A nanobody against a DeoR family transcriptional regulator

The binder, a nanobody, covered a largely helical surface of a DeoR family transcriptional regulator from Oscillospiraceae, where hydrophobic side chains lay beside charged residues and accessible backbone groups. All structures and binding effects described here came from computer modelling, not measurement.

Target sequence: MENKSIEEIANSQKNFLSTKEVAAVLGISPLTFRRRVEEYAELFPIERVGRIYRIPKEPFIAYVRTGKAHK

Starting nanobody: EVQLLESGGGLVQPGGSLRLSCAASGRTSSLFAMGWFRQAPGKGREFVATIRVLSDKTYYGDSVKGRFTISRDNSKNTAYLQMNSLRAEDTAVYYCAASAGLFPHFTLPEDYNYWGQGTQVTVSS

Folding the sequences together gives this model.
């Protein structure tokens, strides 16, 4: 299975995910994620640090599991 | 691959009801959503309703909200569209669609990877 399991990411020691990791869980390409990043930012936090995005893991996992926005 | 098979279309009088079914088969574990679009002659595809696989959260197009209900049977990989209070403007080919991507609202045809062949719904006196 090419996309990472939500359980693998939930169990990792990471506090933040990259756009590549988030896109894999969402089942989309990183390009598609970046093109729609403002829509996704309404649903889970997306932080910009310099020129890259990072995504807090726990609110993202909660969104994937519930379909509801999480901060 | 995922295959989608719609059923339940037909002819009904205004104010009547129909229930559409969409059975998914194949690699269904990759799906995040199942939904319905419709297309009337000479028009583009219109979003009708979608349900998320994991959470059963539902989304409806404005023109059907309050009249149509989407639901799912997890054990059968089947989505249902209960259509009540049907009107002539509901006449269309209804397409089942499924997505292997998790999108914010699932309202765009490009959000969906798999499509059924369609079932005709005709609302006429």
């Amino acid at each position: 299975m090419e996309n990472k399991s939500i359980e693998e990411i939930a169990n990792s020691q990471k506090n933040f995910l990259s756009t590549k990791e988030v896109a894999a869980v969402l089942g989309i390409s990183p390009l598609t994620f970046r093109r729609r990043v403002e829509e996704y930012a309404e649903l889970f936090p997306i932080e910009r640090v310099g020129r890259i995005y990072r995504i807090p893991k726990e609110p993202f996992i909660a969104y994937v599991r519930t379909g509801k926005a999480h901060k | 691959e995922v295959q989608l098979l719609e059923s339940g279309g037909g002819l009904v009088q205004p104010g009547g009801s129909l229930r559409l079914s969409c059975a998914a088969s194949g690699r269904t574990s990759s799906l995040f959503a199942m939904g319905w679009f419709r297309q009337a002659p000479g028009k583009g595809r219109e979003f009708v309703a979608t349900i998320r696989v994991l959470s059963d959260k539902t989304y409806y197009g404005d023109s059907v909200k309050g009249r149509f209900t989407i639901s799912r049977d997890n054990s059968k990989n089947t989505a249902y569209l209960q259509m009540n209070s049907l009107r002539a403007e509901d006449t269309a080919v209804y397409y089942c669609a499924a997505s292997a991507g998790l999108f914010p609202h699932f309202t765009l045809p490009e959000d969906y990877n798999y499509w059924g062949q369609g079932t005709q719904v005709t609302v006429s006196s």

Residues were numbered sequentially along each chain, without an antibody numbering scheme. Initially, the binder's CDR1 touched target Leu26, CDR2 met the stretch from Val64 to Gly67, and CDR3 reached Leu26, Ile28, Arg36 to Leu43, Tyr63 and Val64. Each round made one substitution in the reference, the best binder design up to that point.

Round 1. S55Q replaced a CDR2 serine that rested against target Thr66 and hydrogen-bonded to its backbone. Under this variant, interaction with the target was predicted to be essentially unaffected. The glutamine bonded instead to the backbone of target Val64 and Arg65 and lay along Arg65 to Gly67, apparently exchanging one polar contact for others of similar worth. It was not kept.

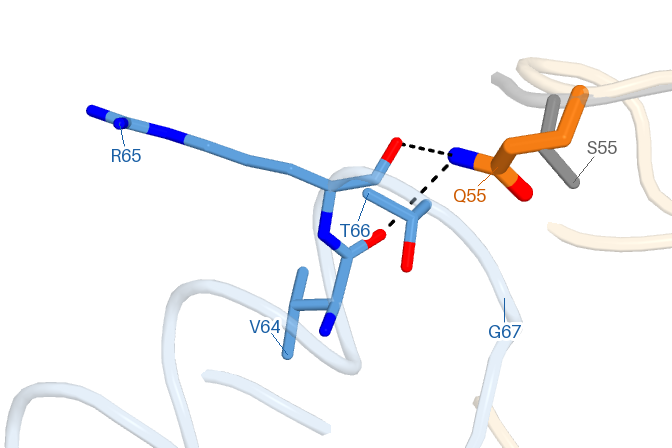
S55Q beside target Val64 to Gly67, with the old side chain in gray, the new one in orange and target residues in blue. Throughout, dashed lines are the polar contacts of just the one model drawn; a bond that most other predictions lack is treated as absent in the text.

Round 2. Y59F removed the hydroxyl from a CDR2 tyrosine that grazed target Gly67. Predicted affinity was reduced. The phenylalanine made no lasting contact, binder Arg52 moved its backbone hydrogen bond from target Val64 to Gly67, and binder Lys57 lost its bond to Gly67. The hydroxyl may have helped organize these neighbours, and tyrosine stayed.

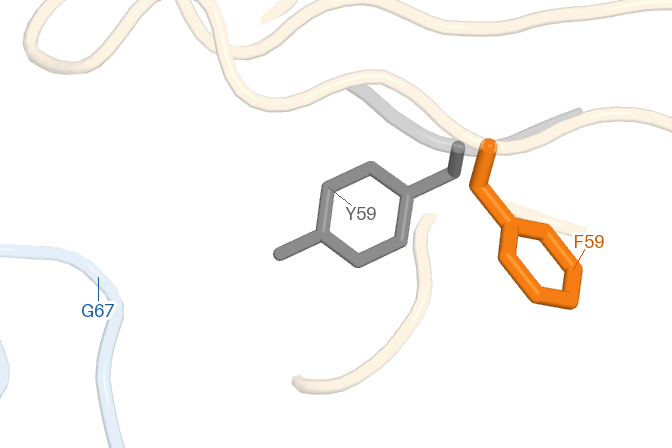
Y59F near target Gly67.

Round 3. F32I altered a CDR1 phenylalanine that lay against target Leu26. The prediction was a far worse binder, and the variant was dropped. No reliable binding arrangement emerged, so the cause was uncertain, although isoleucine branches close to the backbone and may have fitted the loop poorly.

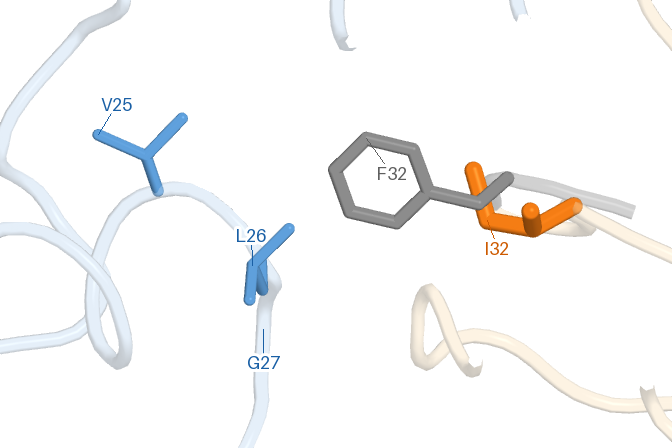
F32I with target Val25, Leu26 and Gly27.

Round 4. L102G removed a CDR3 side chain nestled against target Leu26, Tyr63 and Val64; the residue's backbone also hydrogen-bonded to the Leu26 backbone and to Tyr40. This change greatly worsened modelled binding and was rejected. Glycine kept both hydrogen bonds but none of the packing, and binder Arg52 and Lys57 lost their bonds to the target. Backbone pairing alone seemed insufficient without a side chain covering this hydrophobic patch.

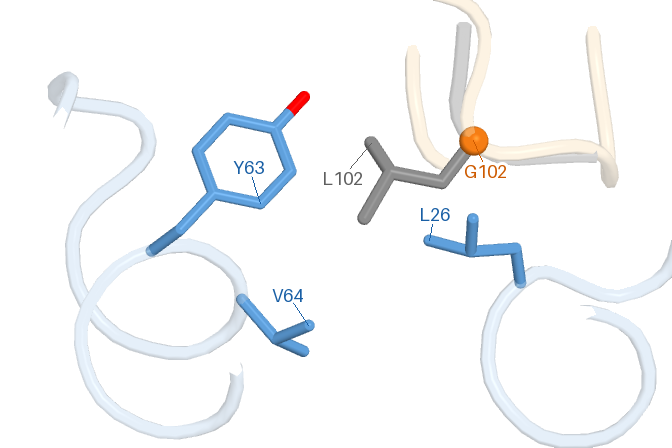
L102G with target Leu26, Tyr63 and Val64.

Round 5. A100D put a negative charge on a CDR3 position that only brushed target Leu26 and Gly27. Computed binding was worse than that of the reference, which was retained. The aspartate remained just as peripheral, while binder Lys57 lost its hydrogen bond to target Gly67. Any effect of the charge was probably indirect.

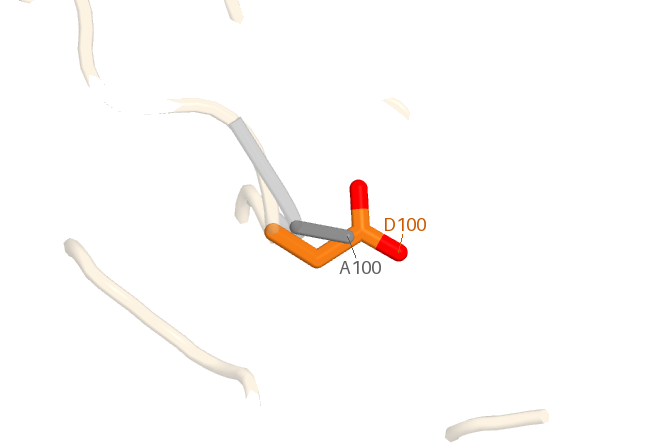
A100D, with no target residue close enough to be drawn.

Round 6. D111S replaced the CDR3 aspartate that formed a salt bridge with target Arg36. Interaction was predicted to be strongly disfavoured, and the variant was discarded. The complex could not be modelled with confidence. Serine is short and neutral, so the lost charge pair was the likely cause.

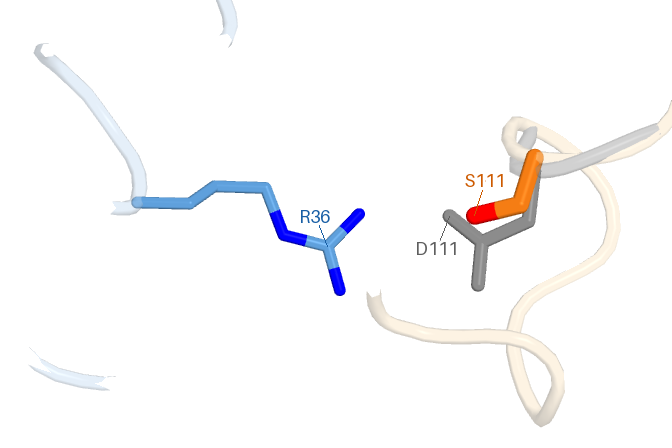
D111S laid onto the earlier design's pose, beside target Arg36.

Round 7. F103Q exchanged a CDR3 ring that sat against target Ile28 and Arg36 for a polar amide. Expected affinity fell, so phenylalanine remained. The glutamine hydrogen-bonded to Arg36 but left Ile28, and binder Pro104 gained contact with target Arg36 while losing Leu43. The new bond apparently did not repay the lost nonpolar contact.

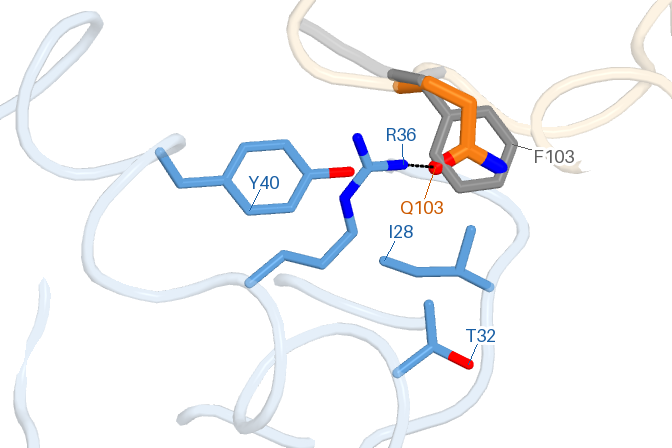
F103Q among target Ile28, Thr32, Arg36 and Tyr40.

Round 8. A100R placed a long, positive side chain where the CDR3 alanine skimmed target Leu26 and Gly27. The result was a better predicted binder, which became the reference. Arginine touched the same residues just as lightly, so direct contacts did not explain the gain. Together with the aspartate result, it suggested a preference for positive over negative charge here.

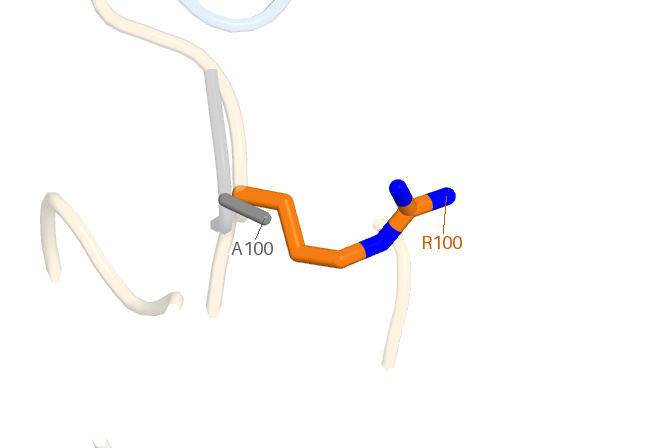
A100R, with no target residue near enough to be shown.

Round 9. P104S replaced a CDR3 proline lodged against target Glu39, Tyr40 and Leu43. The change sharply worsened predicted binding and was not adopted. No dependable pose was found. Proline offers a nonpolar ring and restrains the backbone, and serine may have cost the loop both properties.

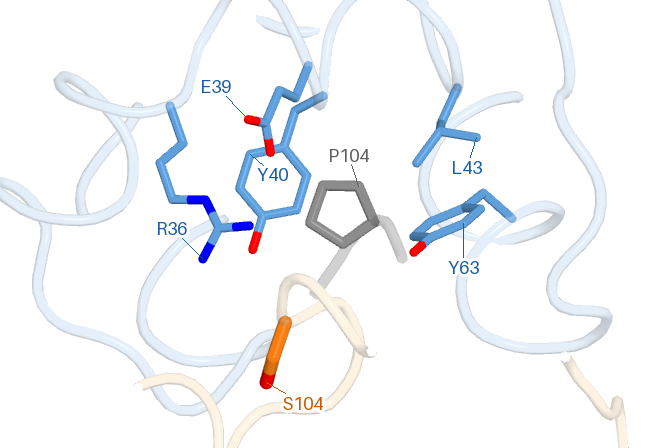
P104S laid onto the earlier design's pose, with target Arg36, Glu39, Tyr40, Leu43 and Tyr63.

Round 10. G101L added a side chain to a CDR3 glycine in faint contact with target Leu26, Gly27 and Ile28. Modelled binding was far worse than that of the reference, and glycine stayed. The variant could not be placed reliably on the target. Leucine may have crowded the target loop or prevented a backbone conformation that glycine allowed.

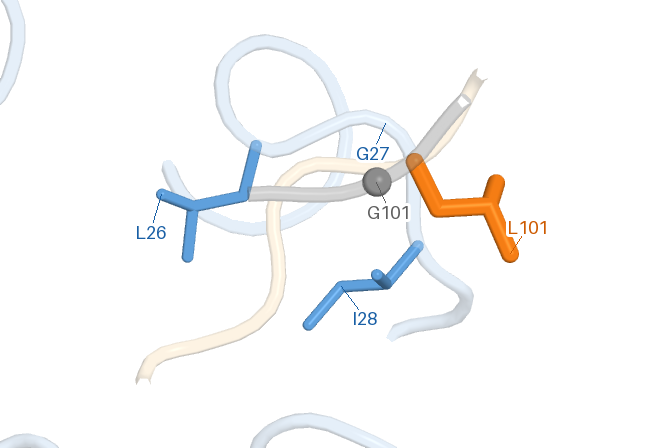
G101L laid onto the earlier design's pose, beside target Leu26, Gly27 and Ile28.

Round 11. F32N returned to the CDR1 phenylalanine, which in the current reference rested on target Glu2. Interaction was predicted to be largely unaffected, and the reference stood. Asparagine only grazed target Leu26, and binder Leu102 lost contact with target Tyr63. The ring therefore seemed dispensable, pointing to isoleucine's shape as the problem in round 3.

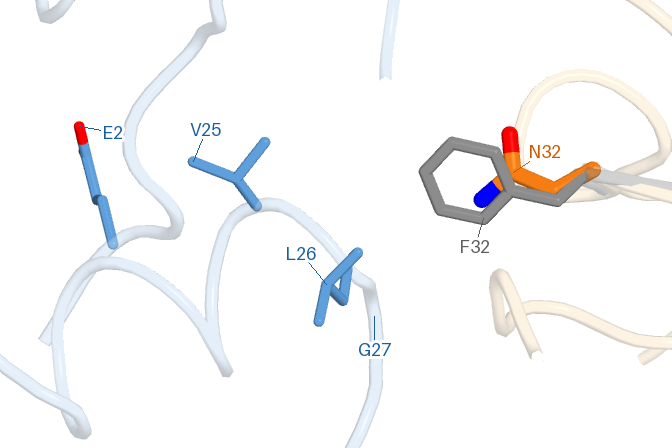
F32N with target Glu2, Val25, Leu26 and Gly27.

Round 12. R52Q shortened and neutralized a CDR2 arginine that hydrogen-bonded to the backbone of target Val64 and lay against Gly67. Computed affinity was greatly reduced, and arginine was kept. Glutamine hardly reached Gly67, while binder Ser55 lost its bond to target Thr66 and binder Lys57 its packing on Gly67. Arginine's reach and charge probably suited the backbone carbonyls at this helix end and steadied the rest of CDR2.

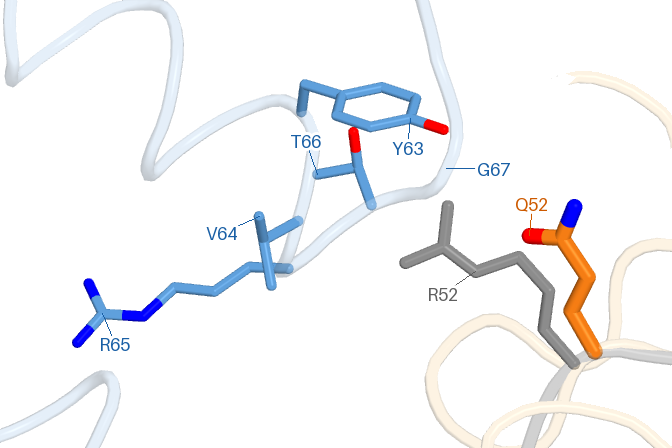
R52Q beside target Tyr63 to Gly67.

Round 13. G101I again substituted the CDR3 glycine bordering target Leu26 to Ile28. The prediction was a much worse binder, which was set aside. As with leucine, no trustworthy complex emerged, supporting the inference that this position could not accommodate bulk.

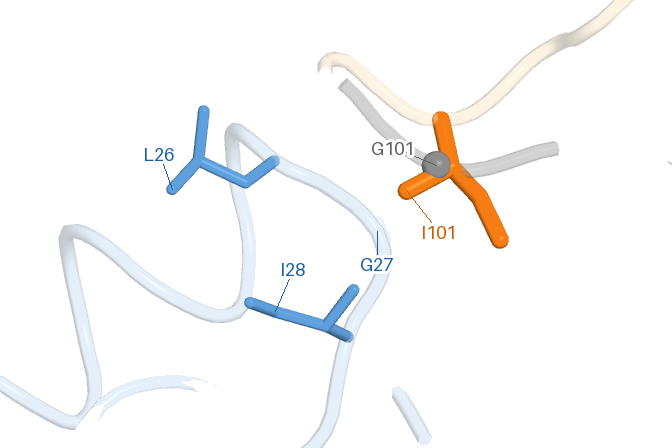
G101I with target Leu26, Gly27 and Ile28.

Round 14. F103Y added a hydroxyl to the CDR3 ring that contacted target Ile28 and Arg36. This improved predicted binding, and the variant became the reference. Tyrosine stayed on Ile28 but no longer packed on Arg36, while binder Leu102 and Pro104 lost target Tyr63 and Leu43, respectively. The contacts did not account for the improvement.

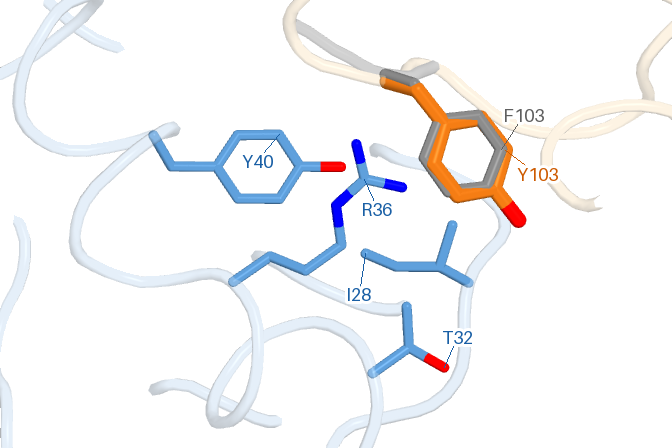
F103Y among target Ile28, Thr32, Arg36 and Tyr40.

Round 15. S55I made a hydrophobic residue of the CDR2 serine that touched target Thr66 and bonded to its backbone. Expected binding was better than that of the reference, and the substitution was carried forward. Isoleucine gave up the hydrogen bond and packed against target Arg65 and Thr66. Binder Leu102 regained target Tyr63, although binder Arg52 left Gly67. Since glutamine had brought no gain, the nonpolar parts of Arg65 and Thr66 probably favoured a hydrophobic partner.

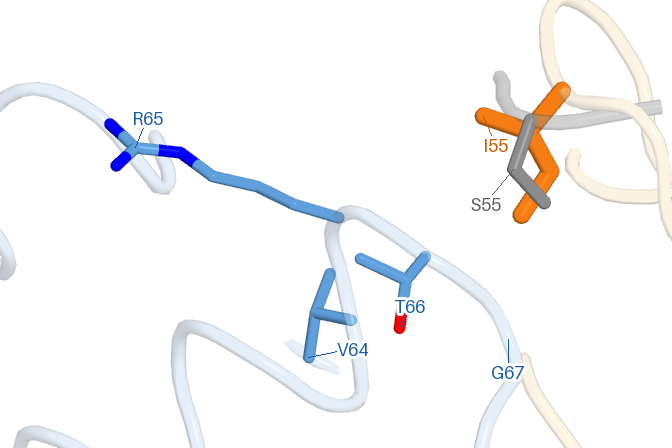
S55I beside target Val64 to Gly67.

Round 16. Y103F removed the hydroxyl from the CDR3 tyrosine resting on target Ile28. Interaction was predicted to be about the same, so tyrosine remained. Phenylalanine recovered the contact with target Arg36, and binder Pro104 that with target Leu43. With Ile55 present, either ring served, which cast doubt on a general advantage for the hydroxyl.

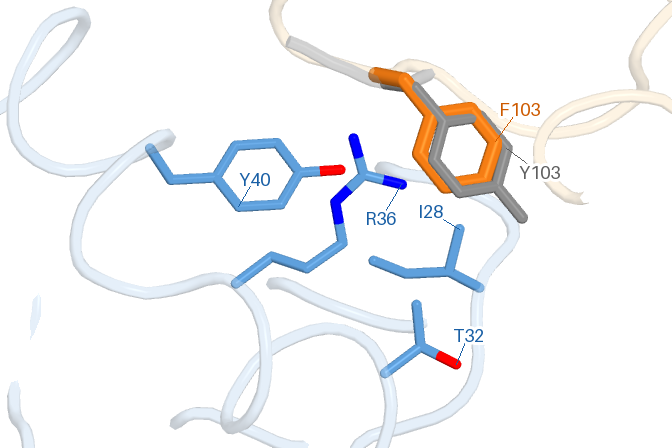
Y103F among target Ile28, Thr32, Arg36 and Tyr40.

Round 17. L108G removed a CDR3 side chain in marginal contact with target Arg36. Predicted affinity was essentially unchanged, and leucine was retained. Glycine had no persistent contact, and binder Pro104 regained target Leu43. The leucine appeared to contribute little to the interface.

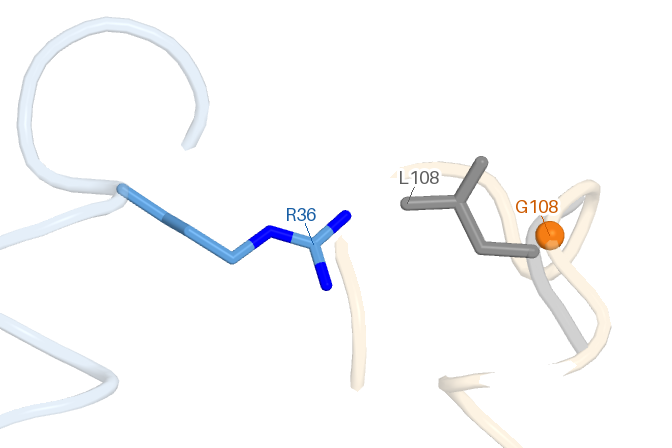
L108G near target Arg36.

The best design overall was S55I+A100R+F103Y. It was predicted to bind far better than the starting nanobody, and its interface was modelled with confidence.

Final nanobody: EVQLLESGGGLVQPGGSLRLSCAASGRTSSLFAMGWFRQAPGKGREFVATIRVLIDKTYYGDSVKGRFTISRDNSKNTAYLQMNSLRAEDTAVYYCAASRGLYPHFTLPEDYNYWGQGTQVTVSS

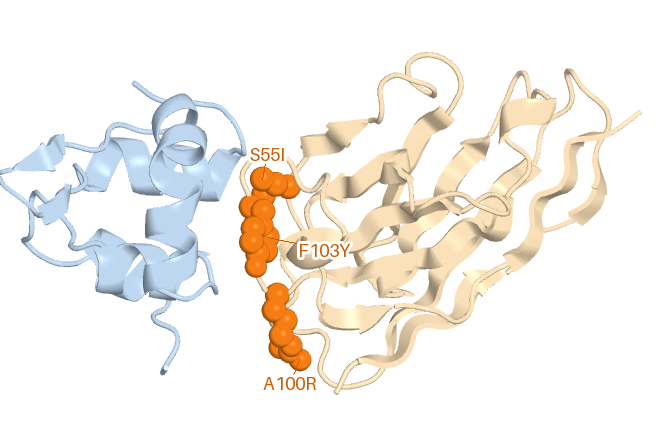
The final complex, with the target in pale blue, the binder in pale orange and the side chains that differ from the start as orange spheres.

For this target, the predictions favoured a binder with a hydrophobic CDR3 core: Leu102 on target Leu26, Tyr63 and Val64, either aromatic ring at 103 on Ile28, and Pro104 against Glu39 and Tyr40. Around that core, they favoured binder Asp111 paired with target Arg36, binder Arg52 reaching the Val64 backbone, and a hydrophobic residue at binder position 55 against Arg65 and Thr66. Arginine was preferred at binder position 100, for no evident structural reason, while positions 32 and 108 tolerated asparagine and glycine, respectively. The changes to avoid in the binder, according to the predictions, were bulk in place of Gly101, isoleucine at 32, aspartate at 100, loss of the Tyr59 hydroxyl, and smaller or neutral polar replacements that gave up the core packing, the Arg52 hydrogen bond or the salt bridge.